# Reshaping a nanobody against a Bacillaceae thioesterase

The target was a thioesterase from Bacillaceae, or possibly one domain of it: MHEFEVNVRFSETDAFGPINNTSYFIYLEEARMKFFEALDLTTDAQPWSFLLASTNCNFTAQGYFNQLLTIRTSLTKVGTKSCDISHEILCSQTGEIIAKGHAVLVCYNFATQKSEPIPEKMKEKLISEIVLH

The starting nanobody, numbered sequentially along its chain: QVQLVESGGGLAQAGGSLRLSCAASGRTSSLYIVAWFRQPPGKEREFVAAGGRYGFGTYYADSVKGRFTISRDNAKNTVYLQMNSLKPEDTAVYYCAASTNPPGVKAENFSYWGQGTQVTVSS

This is the structural model for those sequences.
């Protein structure tokens, strides 16, 4: 599990009101980037990366301007060509869950422009991340 | 919106090394691929190297494979091109490019471009 903090800015809200729903997806996108950076995934020079195939976010409370949010990111499944990620968004001060999210990422070869199986060395690292938490 | 700024160009001797930097600013978490292109004098812009989102996929043009290395420092939002064993044929304006769309390695796949940095390799 990886944690990423964000301070909610005015432009991410509806006129000093609640965070607009599209801003949450931007926070989740950034959290996924931080998550994979923290894994320090190094492979041979191969032209592939993950593409976002689907994502969702269920809102259970509202966040507001200038609030500090903690975004938790966990890898929950590793398939042949894809992996599943879960997210929780919390108020950093209270621990209240504000939203829960999910994403499916697909392994994509950007030289051939085709989806491919996750390379075995990379798959081993991803599976070990689930086991270790 | 993303802005890219290249630096580190200059004059090198054949066999020498240079390291180019591409500093990214703005909404950089939306970037899917960051790549280096170059335009030799009197020639069309050509692909050099690309690195995938999340920092683990790389691809190189055959002409630079084994001599150039693309790398990333996400804390600084910076992508590097380490150029070793430079040749006079490497003389070009080098451009950093980035894409938020499904990835490819042709120039048309890239929405954001830097202004370029000159690399000159003398024999």
């Amino acid at each position: 599990m990886h944690e990423f903090e964000v301070n909610v800015r005015f432009s991410e809200t509806d006129a000093f009101g609640p965070i607009n729903n599209t801003s949450y997806f931007i926070y989740l996108e950034e959290a996924r980037m931080k998550f994979f950076e923290a894994l320090d995934l190094t492979t041979d020079a191969q032209p592939w990366s993950f593409l976002l195939a689907s994502t969702n976010c269920n809102f259970t409370a509202q966040g507001y301007f200038n609030q500090l949010l903690t975004i938790r990111t966990s890898l929950t499944k590793v398939g042949t060509k894809s992996c599943d990620i879960s997210h929780e968004i919390l108020c950093s001060q209270t621990g209240e869950i504000i939203a829960k999210g999910h994403a499916v990422l697909v392994c994509y070869n950007f030289a051939t422009q085709k989806s491919e199986p996750i390379p075995e060395k990379m798959k081993e690292k991803l599976i070990s991340e689930i086991v270790l938490h | 919106q993303v802005q890219l700024v290249e630096s580190g160009g200059g004059l090198a001797q054949a066999g020498g090394s240079l390291r180019l930097s591409c500093a990214a600013s703005g909404r950089t978490s939306s970037l899917y691929i960051v790549a280096w292109f170059r335009q030799p004098p009197g020639k069309e812009r050509e692909f050099v190297a690309a690195g995938g989102r999340y920092g683990f996929g790389t691809y190189y043009a055959d002409s630079v494979k084994g001599r150039f290395t693309i790398s990333r420092d996400n804390a600084k939002n910076t992508v590097y091109l380490q150029m070793n064993s430079l040749k006079p044929e490497d003389t070009a304006v080098y451009y950093c490019a980035a894409s938020t769309n499904p990835p490819g390695v042709k120039a048309e796949n890239f929405s954001y471009w830097g202004q370029g940095t000159q690399v000159t390799v003398s024999s």

Every structure here is a computed model, and every binding outcome a prediction rather than a measurement.

## Step 1: G52Q

Binding was evaluated for G52Q, which was predicted to hurt it. Gly52, in the binder's CDR2, had just grazed target Ser49 and Phe110, and glutamine left the model unable to place the binder reliably. A long polar side chain may not have fitted there. The starting design remained the running best.

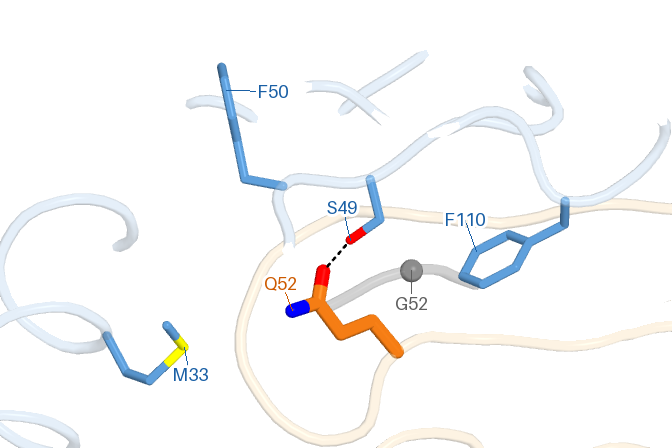
G52Q near target Met33, Ser49, Phe50 and Phe110, with the old side chain gray, the new one orange and target residues blue. In every panel, a dashed line is a polar contact in that particular model; a bond that most other predictions lack is treated as absent in the text.

## Step 2: R27Y and A50S

From what the model said, R27Y with A50S likely diminished binding. Binder Arg27, in CDR1, had leaned on target Ile26 and formed a salt bridge with Glu29, while Ala50 in CDR2 skimmed target Phe110. No dependable complex emerged, and the pair was dropped. Losing the positive charge was a plausible cause, though neither replacement was tried alone.

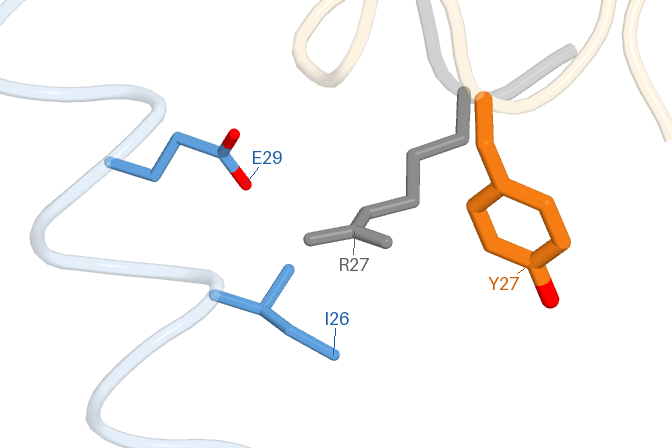
R27Y beside target Ile26 and Glu29.

## Step 3: G55P and T58P

G55P with T58P was predicted to be strongly unfavorable for binding. In CDR2, Gly55 had made no lasting contact, but Thr58 shared a backbone hydrogen bond with target Gln46. Proline restricts the backbone and has no amide hydrogen to donate, so either replacement could have disrupted the loop. The binder's position became uncertain, and neither was kept.

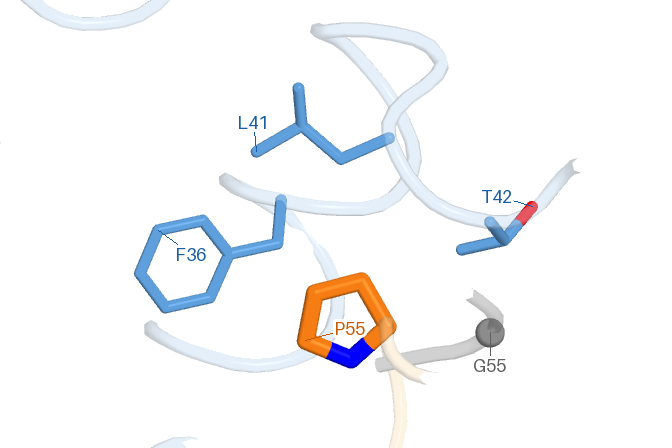
G55P near target Phe36, Leu41 and Thr42.

## Step 4: S29R and G52A

Binding was evaluated for S29R with G52A, which neither helped nor hurt in the prediction. Binder Ser29 had rested against target Glu30 and Met33, whereas arginine reached Ile26. Ala52 sat more snugly against target Ser49 and Phe110, and binder Tyr54 and Gly57 gained hydrogen bonds to the backbone of target Ser49 and Trp48, respectively. Position 52 apparently had room for a methyl group, but the running best stayed unchanged.

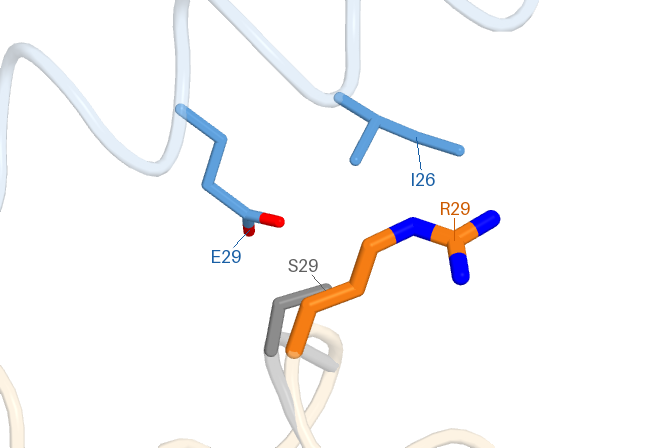
S29R beside target Ile26 and Glu29.

## Step 5: S30R

According to the model, S30R likely had no real effect on binding. Binder Ser30 had only brushed target Glu29. Arginine lay against it and formed a salt bridge, and binder Gly57 again bonded to the target's Trp48 backbone. The cost of stripping water from the charges may have offset the gain. The replacement was not retained.

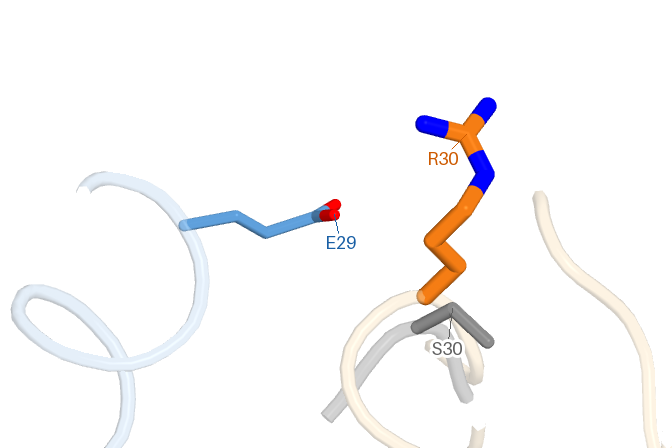
S30R beside target Glu29.

## Step 6: S29L and S30R

S29L with S30R was unfavorable for predicted binding. The two binder serines had faced target Glu29, Glu30 and Met33, and their replacement left no trustworthy pose. Because S30R alone had been neutral, suspicion fell on the leucine or on the combination. Both were discarded.

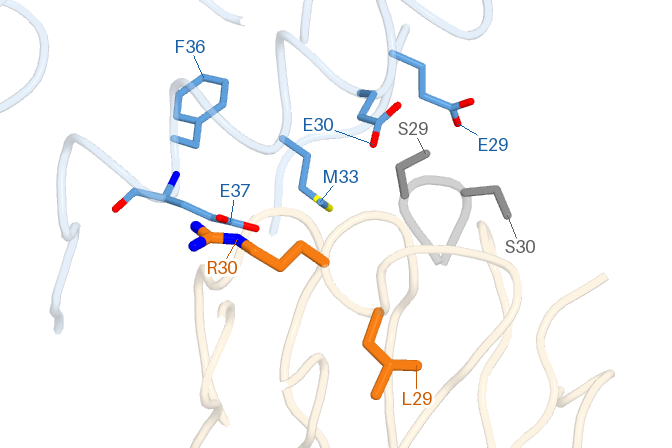
S29L and S30R near target Glu29, Glu30, Met33, Phe36 and Glu37.

## Step 7: S29F

Binding was evaluated for S29F, which was predicted to help. Binder Phe29 gave up serine's contacts with target Glu30 and Met33 and found no steady partner. However, binder Arg27 gained salt bridges with target Glu12 and Glu30, despite approaching the like-charged Arg9. Binder Tyr32, Tyr54 and Asn74 lost their packing with target Leu51, Phe50 and Glu37, respectively.

The ring's own contacts did not explain the gain, which may have come from a repositioned CDR1. This design became the running best.

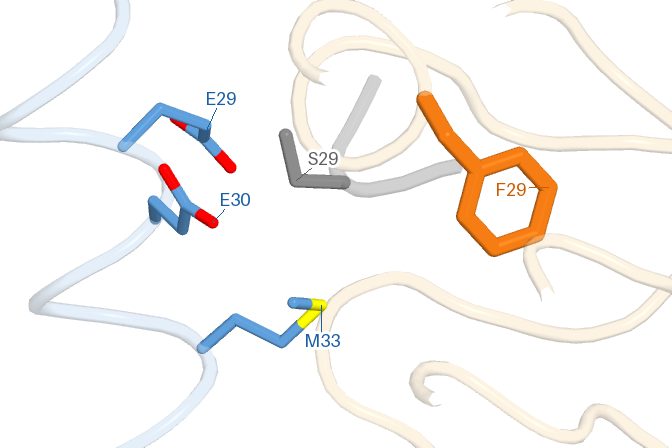
S29F near target Glu29, Glu30 and Met33.

## Step 8: Y54N and G57S

The model suggested that Y54N with G57S greatly diminished binding. Binder Tyr54 had hydrogen-bonded to target Glu29 and Arg32 while nestling among Met33, Phe36 and Leu105. Binder Gly57 lay lightly along target Thr43, Asp44, Gln46 and Trp48. Asparagine probably could not fill the ring's space, though serine may also have crowded the loop. The variant had no reliable pose and was set aside.

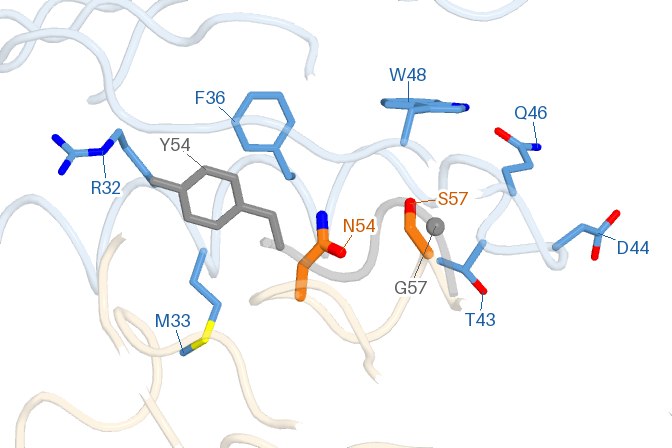
Y54N and G57S near target Arg32, Met33, Phe36, Thr43, Asp44, Gln46 and Trp48.

## Step 9: G57E

G57E was computed to be highly unfavorable for binding. Glycine's light contact with the target stretch from Thr43 to Trp48 gave way to an unsettled complex. Glutamate may have been too bulky, been repelled by target Asp44, or resisted a backbone shape that glycine allows. Gly57 stayed.

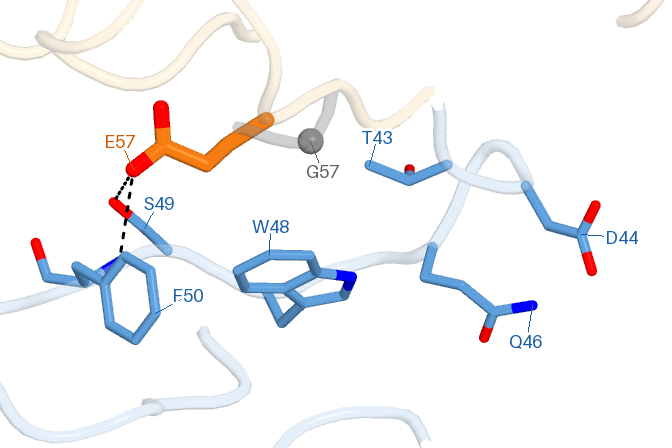
G57E near target Thr43, Asp44, Gln46, Trp48, Ser49 and Phe50.

## Step 10: T58P and P103I

Binding was evaluated for T58P with P103I, which hurt it in the model. Binder Pro58 lost the backbone bond to target Gln46, while Ile103 in CDR3 preserved proline's backbone bond to target Tyr108. Some packing was gained elsewhere, but binder Arg53 lost its bond to target Ser49, and Arg27 left target Ile26. The missing bonds pointed toward Pro58 without isolating it. Neither replacement was kept.

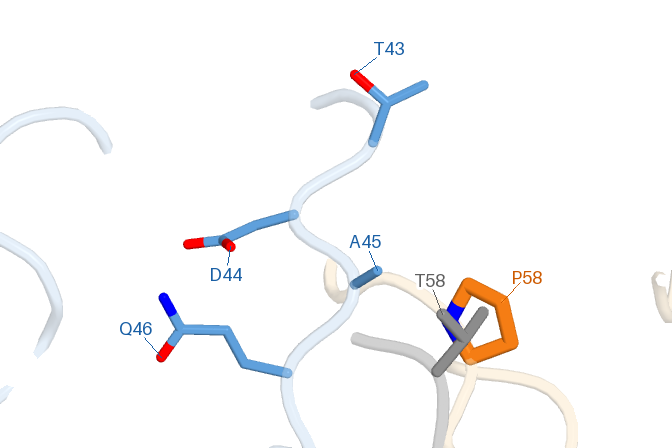
T58P beside target Thr43, Asp44, Ala45 and Gln46.

## Step 11: F56L and T58S

From what the model said, F56L with T58S likely enhanced binding. Like the phenylalanine before it, binder Leu56 tucked against target Phe36, Leu41, Trp48 and Phe50, although it no longer reached Met122. Ser58 maintained the backbone bond to target Gln46. Binder Tyr60 met target Ala45, Arg27 leaned on target Arg9, and Ser30 bonded to the target's Glu30 backbone.

The smaller side chains may have let CDR2 settle better against this greasy patch. They entered the running best together, sharing the credit.

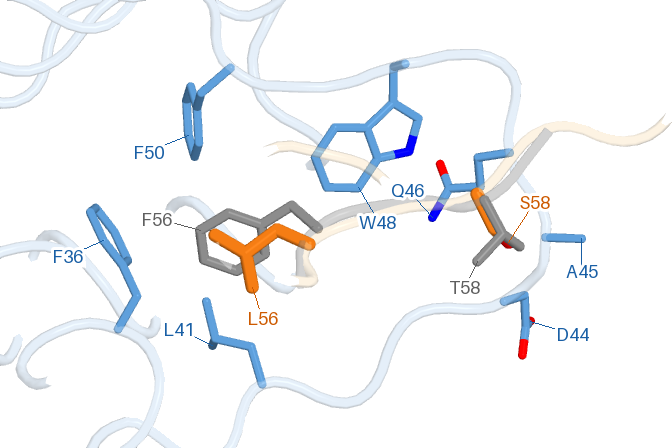
F56L and T58S among target Phe36, Leu41, Asp44, Ala45, Gln46, Trp48 and Phe50.

## Step 12: S58T and V105Y

S58T with V105Y was predicted to be unfavorable for binding. Binder Thr58 still bonded to target Gln46, and Tyr105 in CDR3 touched target Phe110 as valine had. However, binder Pro103 lost its backbone bond to target Tyr108. The larger ring may have nudged CDR3, though threonine's part was unresolved. The running best stood.

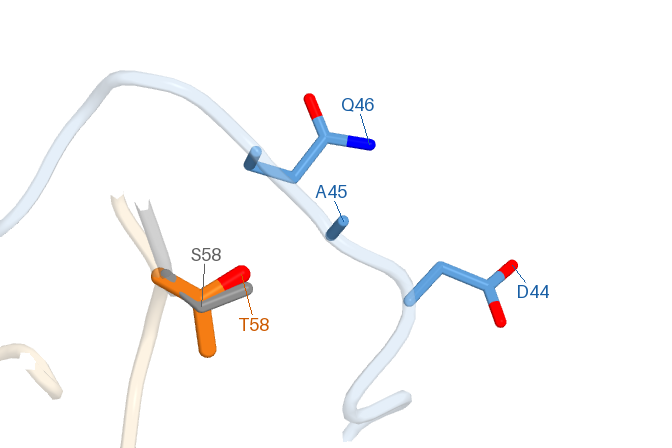
S58T beside target Asp44, Ala45 and Gln46.

## Step 13: R53N and G57F

Binding was evaluated for R53N with G57F, which was predicted to hurt it badly. Binder Arg53, in CDR2, had linked target Glu29 through a salt bridge with Ser49 and Phe50 through hydrogen bonds. Asparagine lacks that charge and reach, and phenylalanine added bulk where Gly57 had skimmed target Thr43 and Trp48. Either could explain why no clear pose emerged, and both were dropped.

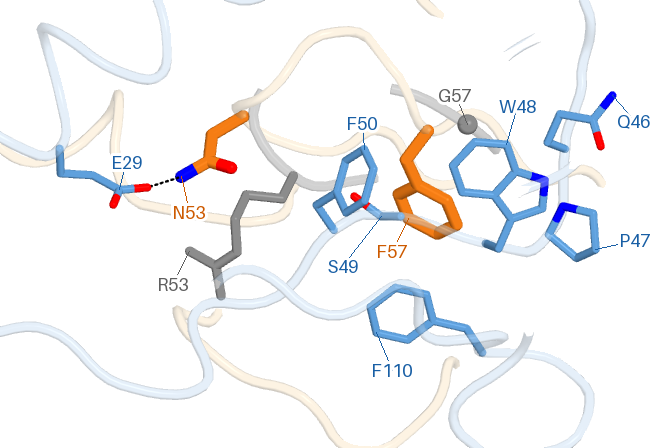
R53N and G57F near target Glu29, Gln46, Pro47, Trp48, Ser49, Phe50 and Phe110.

## Step 14: S30G and S58P

By the model's account, S30G with S58P sharply diminished binding. Binder Ser30 had pressed against target Glu29, Glu30 and Met33, but glycine made only faint contact. Pro58 again forfeited the bond to target Gln46. Binder Leu31 gained target Ile26, but Leu56 slipped from target Phe36 and Trp48, and Tyr60 from target Ala45. Both loops seemed to loosen, and the pair was rejected.

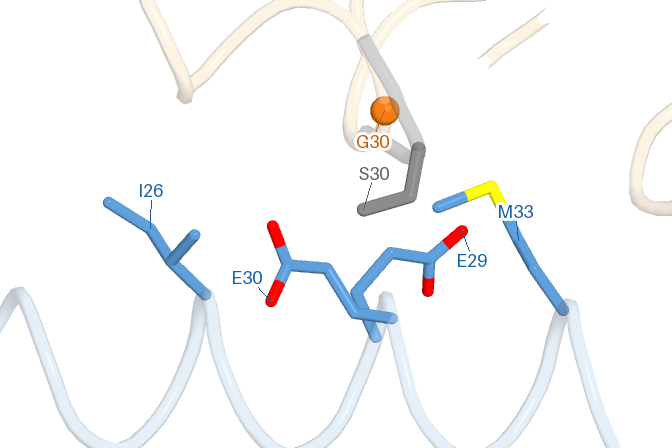
S30G near target Ile26, Glu29, Glu30 and Met33.

## Step 15: L31V and Y54I

L31V with Y54I was very unfavorable for modeled binding. Binder Leu31, in CDR1, had touched target Glu29, and valine is shorter. Isoleucine offered neither Tyr54's flat ring nor its hydroxyl for bonding with target Glu29 and Arg32. The complex was poorly defined, as in step 8, suggesting that tyrosine mattered, although it was never replaced alone. Neither replacement went forward.

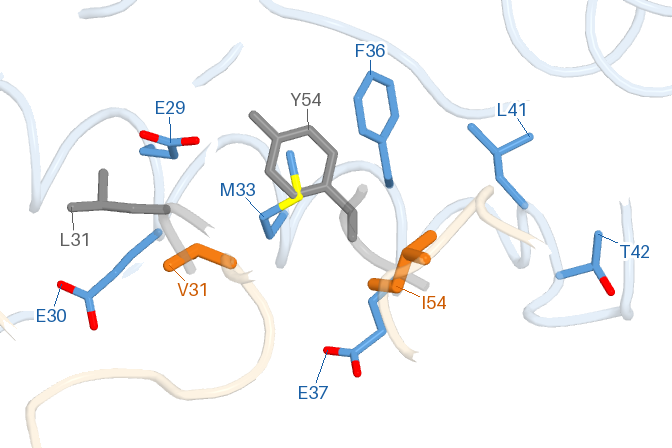
L31V and Y54I near target Glu29, Glu30, Met33, Phe36, Glu37, Leu41 and Thr42.

## Step 16: R53G

Binding was evaluated for R53G, which severely hurt it in the prediction. Glycine removed the side chain that had paired with target Glu29 and lain against Phe50, and no convincing pose remained. This lone replacement showed that the model depended on binder Arg53, probably for its reach and charge, though added loop flexibility could have contributed. The arginine stayed.

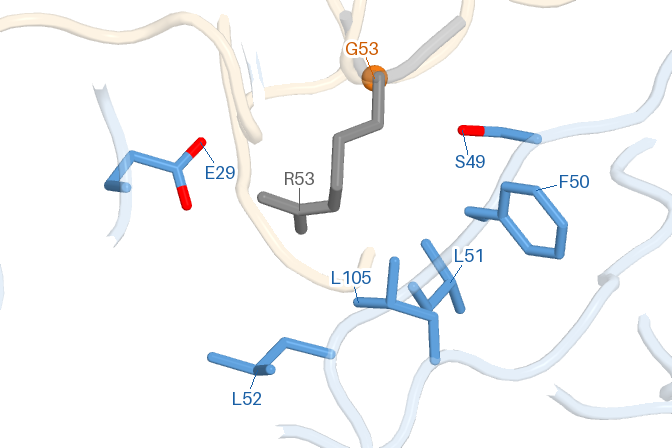
R53G near target Glu29, Ser49, Phe50, Leu51, Leu52 and Leu105.

## Step 17: S30P and V34I

The model indicated that S30P with V34I likely enhanced binding. Binder Pro30 kept serine's packing against target Glu29, Glu30 and Met33, without the hydrogen bond. Position 34, also in CDR1, made no steady target contact with either side chain. Binder Leu31 gained target Ile26, and framework Asn74 regained target Glu37. Proline may have stiffened the loop, or isoleucine supported it from within. Both joined the running best.

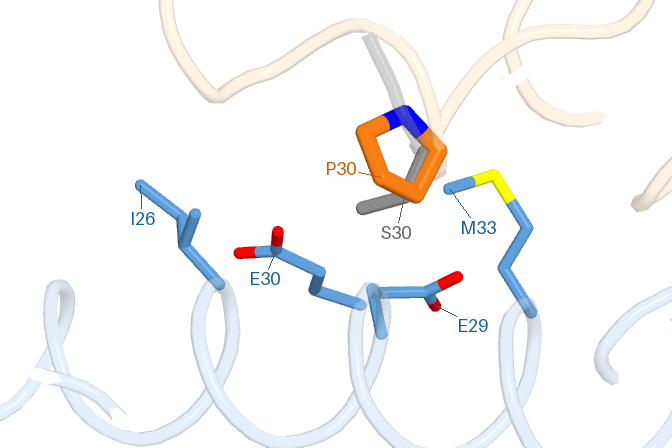
S30P beside target Ile26, Glu29, Glu30 and Met33.

## What the target wants from a binder

The best design overall carried S29F, S30P, V34I, F56L and T58S. Its predicted binding was far better than the start's, with moderate confidence in the interface.

Final sequence: QVQLVESGGGLAQAGGSLRLSCAASGRTFPLYIIAWFRQPPGKEREFVAAGGRYGLGSYYADSVKGRFTISRDNAKNTVYLQMNSLKPEDTAVYYCAASTNPPGVKAENFSYWGQGTQVTVSS

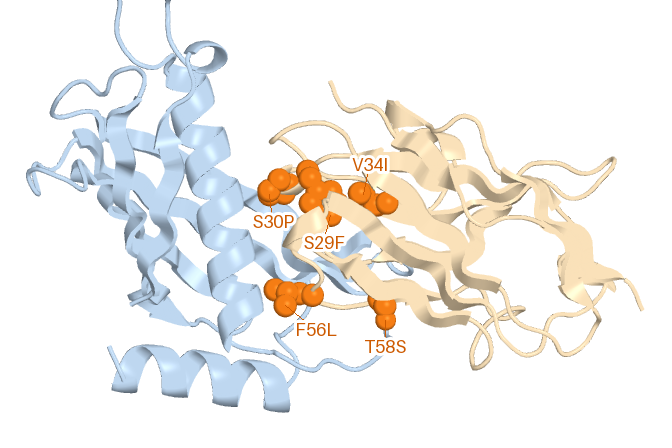
The whole final complex, with the target pale blue, the binder pale orange and side chains that differ from the start as orange spheres.

The predictions favored an interface centered on the binder's CDR2. They preferred arginine at 53 against target Ser49 and Phe50, although its Glu29 salt bridge was absent from the final model. Tyrosine at 54 suited the mixed polar and greasy surface around target Glu29, Arg32, Met33 and Phe36. Position 56 took a hydrophobic side chain, leucine in the best design, against target Phe36, Leu41 and Phe50. Position 57 did best as glycine, and 58 as serine or threonine with a backbone bond to target Gln46.

In CDR1, the models favored Arg27 near the target's glutamates, Phe29, which finally rested on target Met33, and Pro30 paired with Ile34. Binder Ile33, Tyr59 and Val105 surrounded target Phe110, while Pro103 bonded to target Tyr108.

The predictions argued against glutamine at binder position 52, shortening Arg53 and putting glutamate at 57. Less firmly, because the evidence came from paired replacements, they discouraged losing Arg27 or Tyr54, other side chains at 57, and proline at 58.